How does a protein get a grip on a surface made mostly of loops, where oily side chains lie among acids and bases? Covering the oily groups can pay, but stripping water from a charge is costly unless a partner takes its place. That is the problem at this site on a bacterial methyltransferase domain-containing protein, and our binder is a nanobody. Every structure here is predicted, and every verdict on binding comes from scoring those computed interfaces, with nothing measured.

The target sequence: MQTDLWLARWIPLIKAQAPIPAVLELGSGPGDDSAYLVEQDIVRLTCTDVSPRALARCARAAPGALMVCHDLREPLPFAERSFDVGIASLCLHYFAWDKTEAILRDIGRSLTPGGILLCRLNSTRDVHYGAVGHEPVGRNYYLVDGFPKRFFDRESVDLLFAHGWERISIEELSIARYDKPKIVWEVILRQTNSGD

The starting nanobody: QVQLQESGGGLVQAGGSLRLSCAASGSIFSLYDMGWYRQAPGKLRELVAAILSNGSTRYADSVKGRFTISRDNAKNTVYLQMNSLKAEDTAVYYCNAYLRRRSGVDNYWGQGTQVTVSS

A model of the two together, with the target as the first chain:
């Protein structure tokens, strides 16, 4: 299994947002991306996850980062315009569509004007970790081992970010971090300012 | 409010040097992290160098060893000394002043100064 360094390409963009960008990572898990960010001298990093156990591992992997245990179903516990950069890798797919949109609006609220969001979303083209054999509960939305999971085609990616976001990059990529290849959308966005 | 004025850009041969200056007016300059950014046509703006209020510096890998950022708080000025210039350094260079507050940021940009490196 190869190391997944998807953020390496985007470090220059992250650093371009400020001399010392404030970075919010949603769904940090055990801290693989968090550790990489610290290694790249991202010194104002806040990591969030619903699992306290995962954040304990993240804290060890990413020394100096702030750990916030948080359920994305609830409003983010941050003041508006607190972060220059948001990162959400494979953590936004658990929710009904209107809830997903609400979470994105709250992420946008937490970003400074013109702040960026780097995210990854499950692709409908994933043959190994995809929807095959699971009960559909909506368009591209399935019960996977009893939990809801959404998969995205290009149309649904465009729809999700249709308002309030400028698209810097949208690519469908194969990643090798898991036991088998996984297909994801890599989506890089700039918040279009909804102003003061 | 902070206003930023860049100077020192121009045309230079590859291997040559330029010194950019950015004069700041307004608020307390010493509180701000200062930076130089650049943008070439068709490319995203990138950080070149930053000098924090505490004096520590950051550099893009592409300029390490060739460029030096410095600040003079008495003159409210930040400098970028650019040595061993390459064609790929051609861009508009922007000065930035940044201060993170409890909620939000102060983030000011200059108008930019063109640096053109001929081969």
């Amino acid at each position: 299994m190869q190391t997944d360094l998807w953020l390496a390409r985007w470090i220059p963009l992250i650093k371009a947002q400020a001399p010392i960008p404030a970075v919010l990572e949603l769904g940090s898990g055990p801290g693989d991306d968090s550790a990489y960010l610290v290694e790249q001298d991202i010194v104002r990093l806040t990591c969030t996850d619903v699992s306290p156990r995962a954040l304990a591992r993240c804290a060890r992997a990413a020394p100096g980062a702030l750990m916030v245990c948080h359920d994305l179903r609830e409003p983010l516990p941050f003041a508006e315009r607190s972060f220059d950069v948001g990162i959400a890798s494979l953590c936004l797919h658990y929710f009904a569509w209107d809830k997903t949109e609400a979470i994105l609006r709250d992420i946008g609220r937490s970003l400074t004007p013109g702040g960026i969001l780097l995210c990854r979303l499950n692709s409908t083209r994933d043959v190994h970790y995809g929807a095959v054999g699971h009960e559909p509960v909506g368009r591209n939305y399935y019960l996977v081992d009893g939990f809801p999971k959404r998969f995205f085609d290009r149309e649904s990616v465009d729809l999700l970010f249709a308002h309030g976001w400028e698209r810097i990059s949208i690519e469908e990529l194969s990643i090798a971090r898991y036991d088998k290849p996984k297909i994801v959308w890599e989506v890089i966005l700039r918040q279009t300012n909804s102003g003061d | 409010q902070v206003q930023l004025q860049e100077s020192g850009g121009g045309l230079v041969q590859a291997g040559g040097s330029l010194r950019l200056s950015c004069a700041a007016s307004g608020s307390i300059f010493s509180l701000y992290d200062m930076g130089w950014y650049r943008q070439a046509p068709g490319k995203l703006r990138e950080l070149v160098a930053a000098i924090l209020s505490n004096g520590s510096t950051r550099y893009a890998d592409s300029v390490k060893g060739r460029f030096t950022i410095s600040r003079d708080n008495a003159k409210n000025t930040v400098y970028l000394q650019m040595n061993s210039l390459k064609a790929e350094d051609t861009a508009v260079y922007y000065c930035n002043a940044y201060l993170r507050r409890r909620s939000g940021v102060d983030n000011y940009w200059g108008q930019g100064t063109q640096v053109t490196v001929s081969s």

Numbering runs sequentially along each chain, with no antibody scheme. Mutations are always in the nanobody, and each step is made on, and compared with, the best design so far, the incumbent. We begin with a nanobody that the model cannot place reliably on the target.

What happens with Y98N/V105S in CDR3? Predicted affinity falls. An aromatic ring and a branched hydrocarbon give way to small polar groups, which offer less oily surface to bury. Neither design has a dependable pose, though, so no particular contact can be blamed.

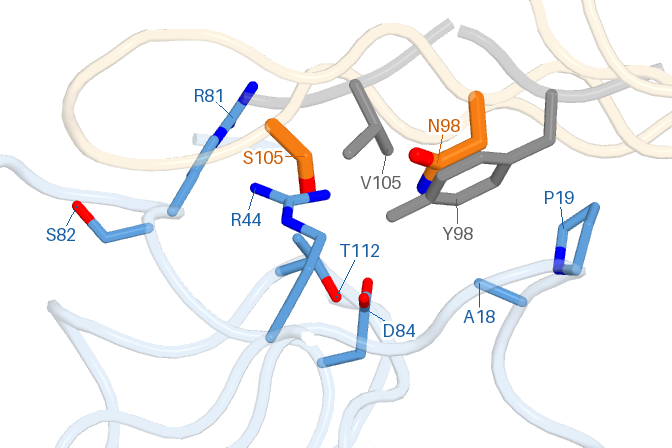
Y98N/V105S near target A18, P19, D84 and T112, with old side chains gray, new ones orange and target residues blue, as in all the close-ups. Only one of the repeated predictions is pictured each time, with dashes for its possible hydrogen bonds; the description keeps to bonds found in a majority of the models.

How about R100A/G104Y, in the same loop? The variant is less likely to bind, by the model. It sheds a positive charge and puts a ring where a flexible glycine stood, and its placement remains uncertain.

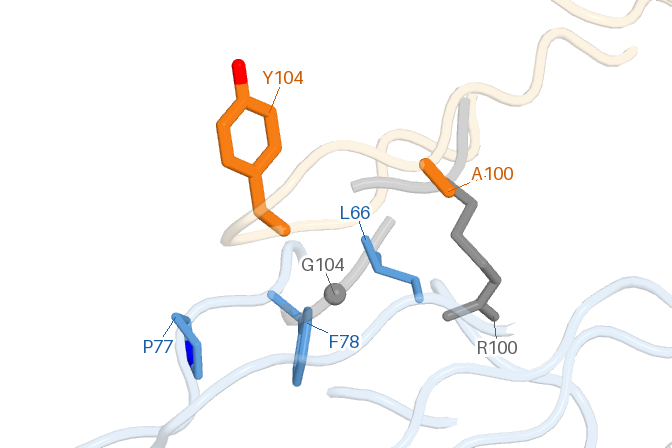
R100A/G104Y with target L66, P77 and F78, the old binder laid onto the new pose.

What does A50M/N96M do? It is predicted to bind more weakly. Methionines in CDR2 and CDR3 add pliable hydrophobic bulk, but no trustworthy interface forms around them.

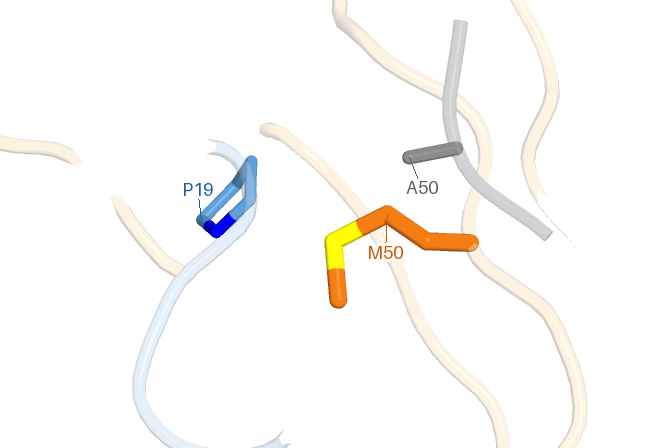
A50M beside target P19.

And if we make R100W/S103W? Again predicted affinity drops. Tryptophan can bury a broad surface, yet a pair of them in CDR3 leaves the nanobody's position unresolved.

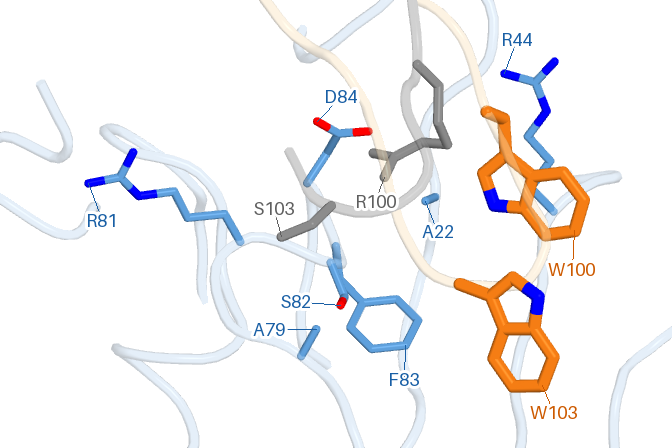
R100W/S103W with target A22, R44, R81 and D84.

What of Y98I alone? The model rates binding less likely. Isoleucine keeps this CDR3 position hydrophobic while giving up the ring and hydroxyl. Either might matter, but without a settled pose we cannot tell.

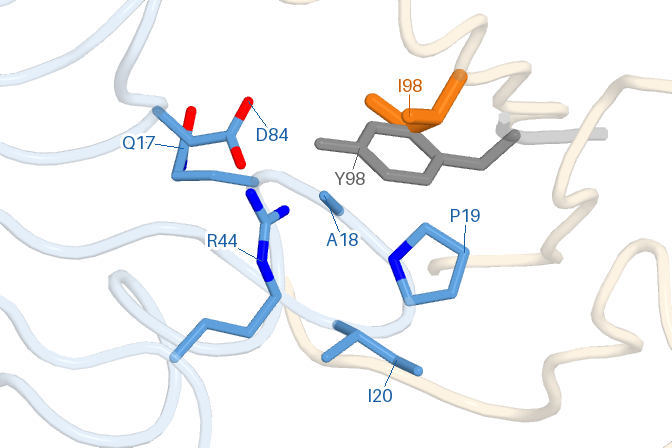
Y98I among target A18, P19, I20, R44 and D84.

Where does Y98V/R100P take us? To weaker predicted binding. Valine shrinks one CDR3 side chain, while proline removes a charge and constrains the backbone. There are still no credible contacts to explain the result.

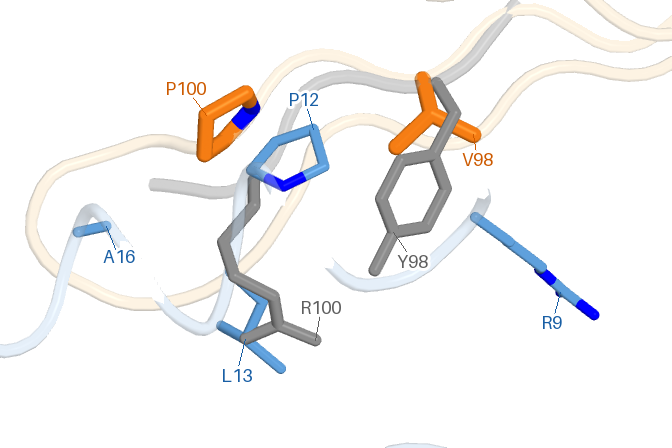
Y98V/R100P with target R9, P12, L13 and A16, the old binder laid onto the new pose.

How does L52R/Y98P fare? Predicted affinity declines. CDR2 gains a long cation, CDR3 trades tyrosine for proline, and the docking stays doubtful. The starting sequence is still the incumbent.

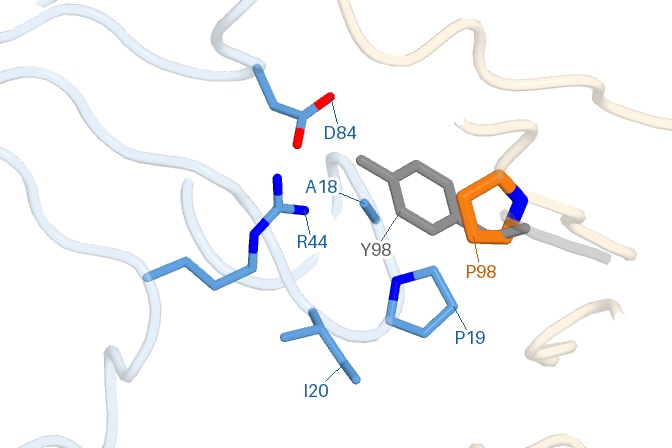
Y98P near target A18, P19, I20, R44 and D84.

What happens with L52G/S56I in CDR2? Predicted affinity rises sharply, and this becomes the incumbent. We now have a pose worth reading: the nanobody's G52 grazes target I20 and R44, while its I56 rests against target V43. Perhaps removing leucine lets the loop approach, while isoleucine gives V43 a hydrophobic partner that serine could not. The mutations arrive together, so we cannot divide the credit.

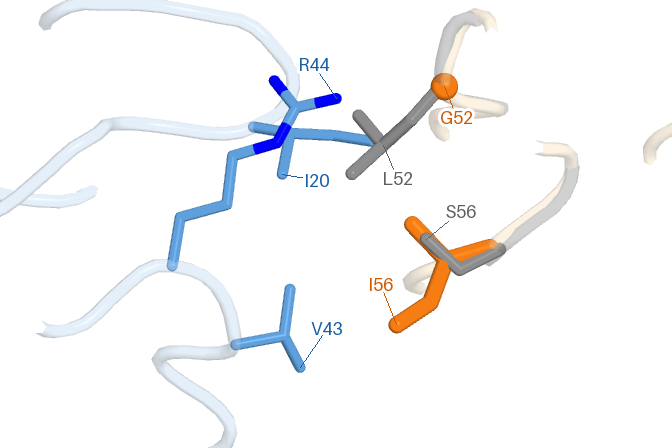
L52G/S56I with target I20, V43 and R44, the old binder laid onto the new pose.

What about R101L/S103L in CDR3? This pair is predicted to bind more weakly. Both original residues only brush target R81, and the leucines do the same, with L101 also skimming target E80. A plausible reading is that this charged edge offers leucine little to bury itself against.

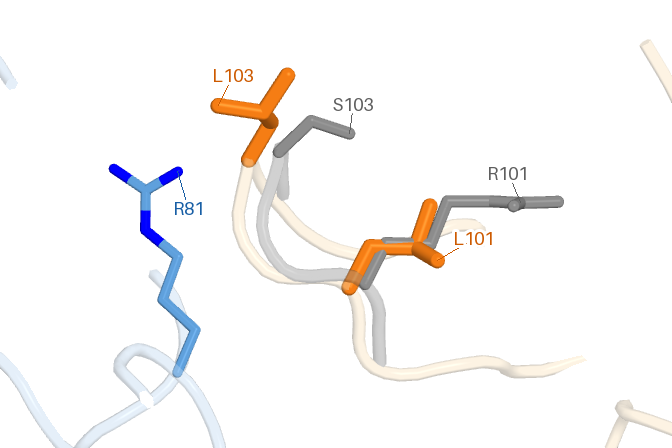
R101L/S103L beside target R81.

What does a single methyl group, G52A, do? The design is more likely to bind, by the model, and takes over as incumbent. Alanine makes the same glancing contact with target I20 and R44 as glycine, so the contacts do not explain the gain. It may steady the CDR2 backbone or fill a little space.

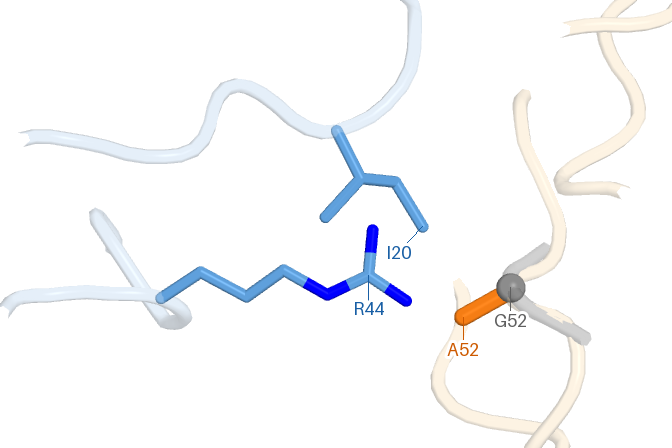
G52A next to target I20 and R44.

And A52T, at the same position? Predicted affinity falls, so alanine stays. Threonine presses more fully against target I20 but no longer reaches R44. Elsewhere, the nanobody's D33 also settles against I20, and its Y37 hydrogen-bonds to the backbone of target A18. Added contacts, then, do not guarantee a better prediction. One inference that fits glycine, alanine and threonine is that there is comfortable room for a methyl and little more.

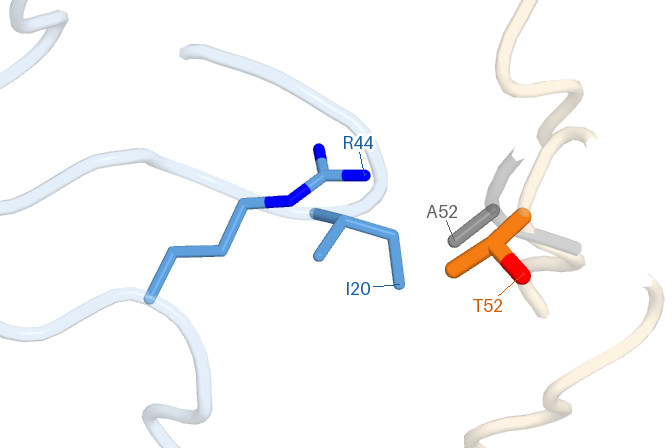
A52T next to target I20 and R44.

How does R102V/G104Y in CDR3 turn out? It is predicted to bind far more weakly. The nanobody's R102 has a backbone hydrogen bond with target R81, whereas valine merely skims E80 and R81, and a backbone bond to R81 appears at the nanobody's S103 instead. Y104 keeps glycine's faint contact with R81 but loses that with target P113. The loop seems to have shifted, and either mutation could be responsible.

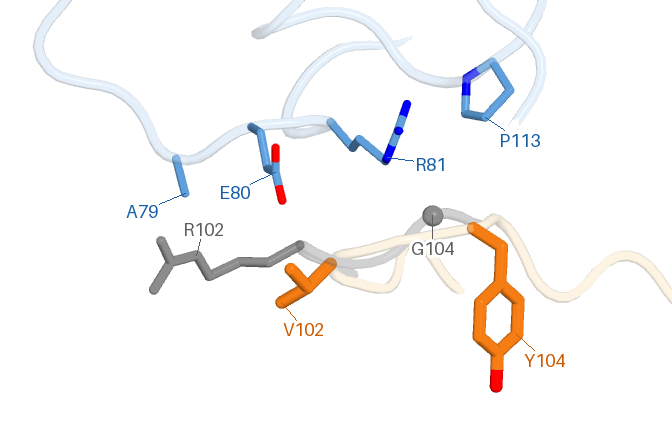
R102V/G104Y with target A79, E80, R81 and P113.

What comes of D33P/I56L? Predicted affinity plunges, and the model can no longer place the nanobody with confidence. In the incumbent, D33 of CDR1 forms a salt bridge with target R44, while I56 by now only lightly meets target I20 and V43. Proline cannot pair with a charge and also restricts the backbone, making it the likelier culprit, though the leucine is not tested separately.

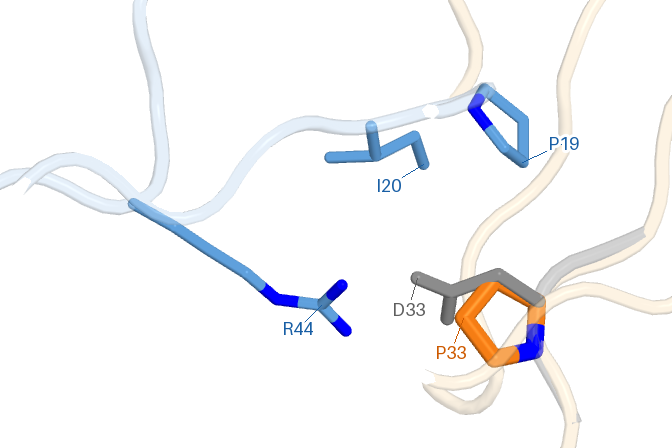
D33P with target P19, I20 and R44, the variant laid onto the earlier design's pose.

What do we get from S53P/I56M in CDR2? A design predicted to bind more tightly, which becomes the incumbent, with A52 retained. Proline grazes target R44 just as serine does. Methionine turns isoleucine's light touch into real packing against target V43, and the nanobody's D33 now nestles against target I20. The flexible methionine may reach V43 more easily, and proline may stiffen the loop, but the gain belongs to the pair.

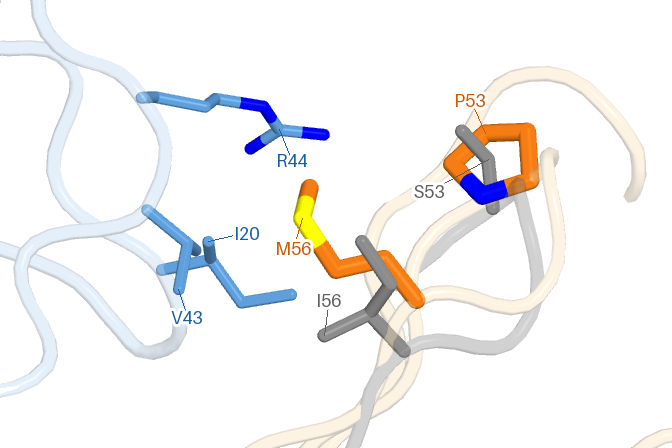
S53P/I56M with target I20, V43 and R44.

How about D33N/R100I? The model finds binding much less likely, and the pose becomes unreliable. Asparagine has nearly the shape of D33 but lacks the charge for its salt bridge to target R44. In CDR3, R100 lies against target A22 and T112 and forms a salt bridge with target D84, despite sitting close to the like charge of R44. Isoleucine cannot supply that bridge. Losing both ion pairs probably explains the fall, though their shares are unknown.

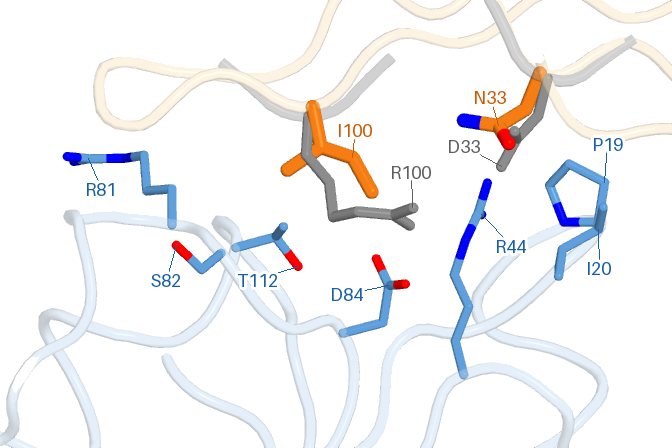
D33N/R100I with target I20, R44, D84 and T112, the variant laid onto the earlier design's pose.

What follows from N96Y/R100G in CDR3? A steep fall in predicted affinity. Y96 sits against target P19, which asparagine only brushes, and the nanobody's R58 gains packing on P19 and hydrogen bonds to the backbone of target K15 and A18. But G100 makes no lasting contact, so the arginine's packing and its bridge to target D84 are gone. The nanobody's D33 also loses its packing with I20, Y98 its packing with D84, and R102 its backbone bond with R81. The gains around P19 apparently cannot repay those losses, whether the missing arginine or the bulky tyrosine causes them.

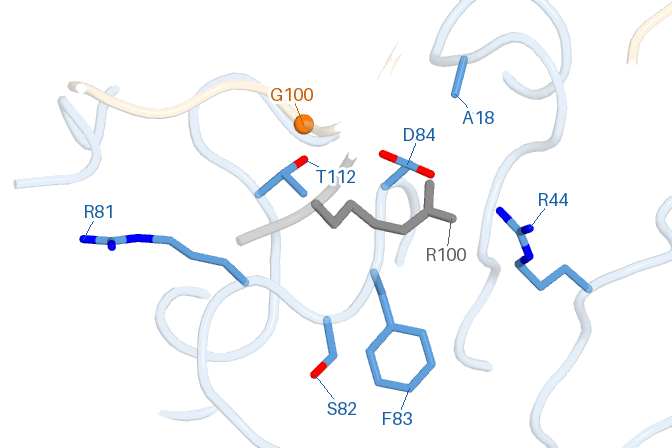
R100G with target R44, R81, D84 and T112.

And Y98L/S103T, also in CDR3? Predicted binding is far weaker, with no dependable pose. The incumbent's Y98 lies against target A18, P19 and D84 and hydrogen-bonds to D84, whereas S103 hardly meets target R81. Leucine offers neither a flat ring nor a hydroxyl, so suspicion falls on that mutation. This agrees with the earlier decline for Y98I, although threonine's part is not isolated.

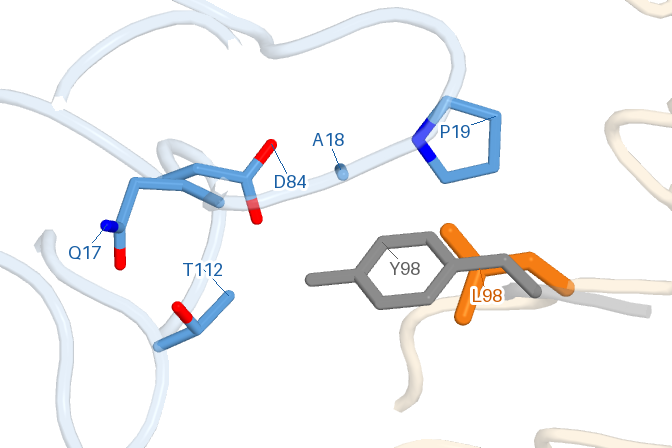
Y98L among target Q17, A18, P19, D84 and T112.

What does R102K do? Predicted affinity is essentially unchanged, and the incumbent keeps its arginine. Lysine preserves both the positive charge and the backbone hydrogen bond with target R81, which suggests that arginine's particular tip is not needed at this CDR3 position.

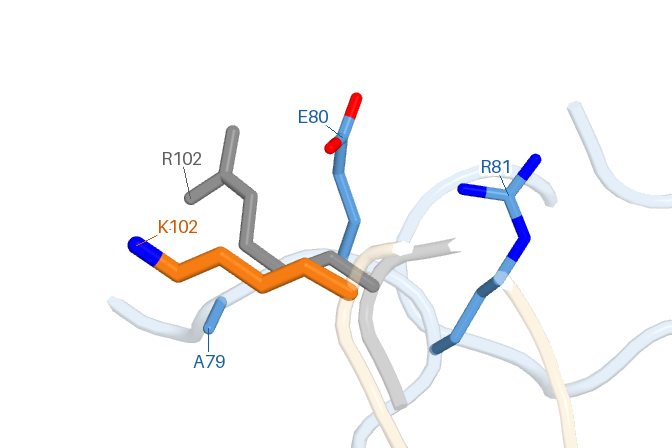
R102K with target A79, E80 and R81.

The best design overall therefore carries L52A/S53P/S56M, all in CDR2. It has a confidently modelled interface and is predicted to bind far more tightly than the start.

Its sequence: QVQLQESGGGLVQAGGSLRLSCAASGSIFSLYDMGWYRQAPGKLRELVAAIAPNGMTRYADSVKGRFTISRDNAKNTVYLQMNSLKAEDTAVYYCNAYLRRRSGVDNYWGQGTQVTVSS

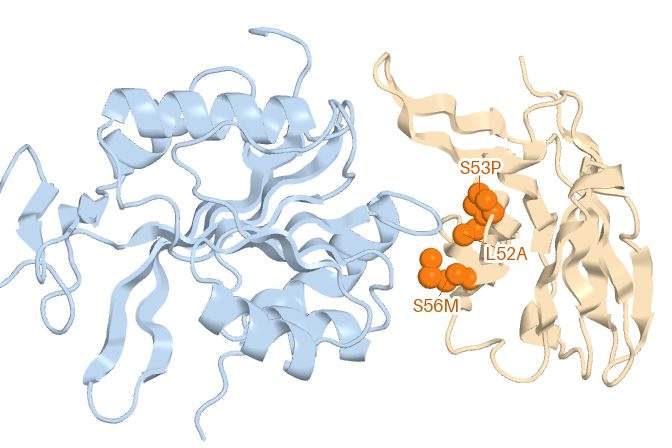
The whole final complex, with the target pale blue, the binder pale orange and the side chains that differ from the start as orange spheres.

So what does this target want from a binder? The predictions favor hydrophobic cover for its P19, I20 and V43. The nanobody's framework L47 lies against P19, A50 against P19 and I20, and M56 against V43. Between them in CDR2, alanine does better at 52 than glycine or threonine, and proline at 53 is favored in company with M56.

Around that oily patch, the predictions favor matched polar partners: an acid at nanobody position 33 for target R44, an arginine at 100 for target D84, and a tyrosine at 98 that covers A18 and P19 while hydrogen-bonding to D84. Position 102 holds its backbone bond with target R81 as either arginine or lysine. The modelled interface also has the nanobody's R58 against target K15 and bonded to the P19 backbone, its K64 paired with target D41, and its V105 against target T112, though none of these is mutated alone.

By these predictions, it is best to avoid neutralizing positions 33 and 100, replacing the tyrosine at 98, going beyond alanine at 52, or adding oily bulk to the CDR3 tip beside target E80 and R81. Much of that advice rests on paired mutations, and whether any of these designs really binds remains unknown.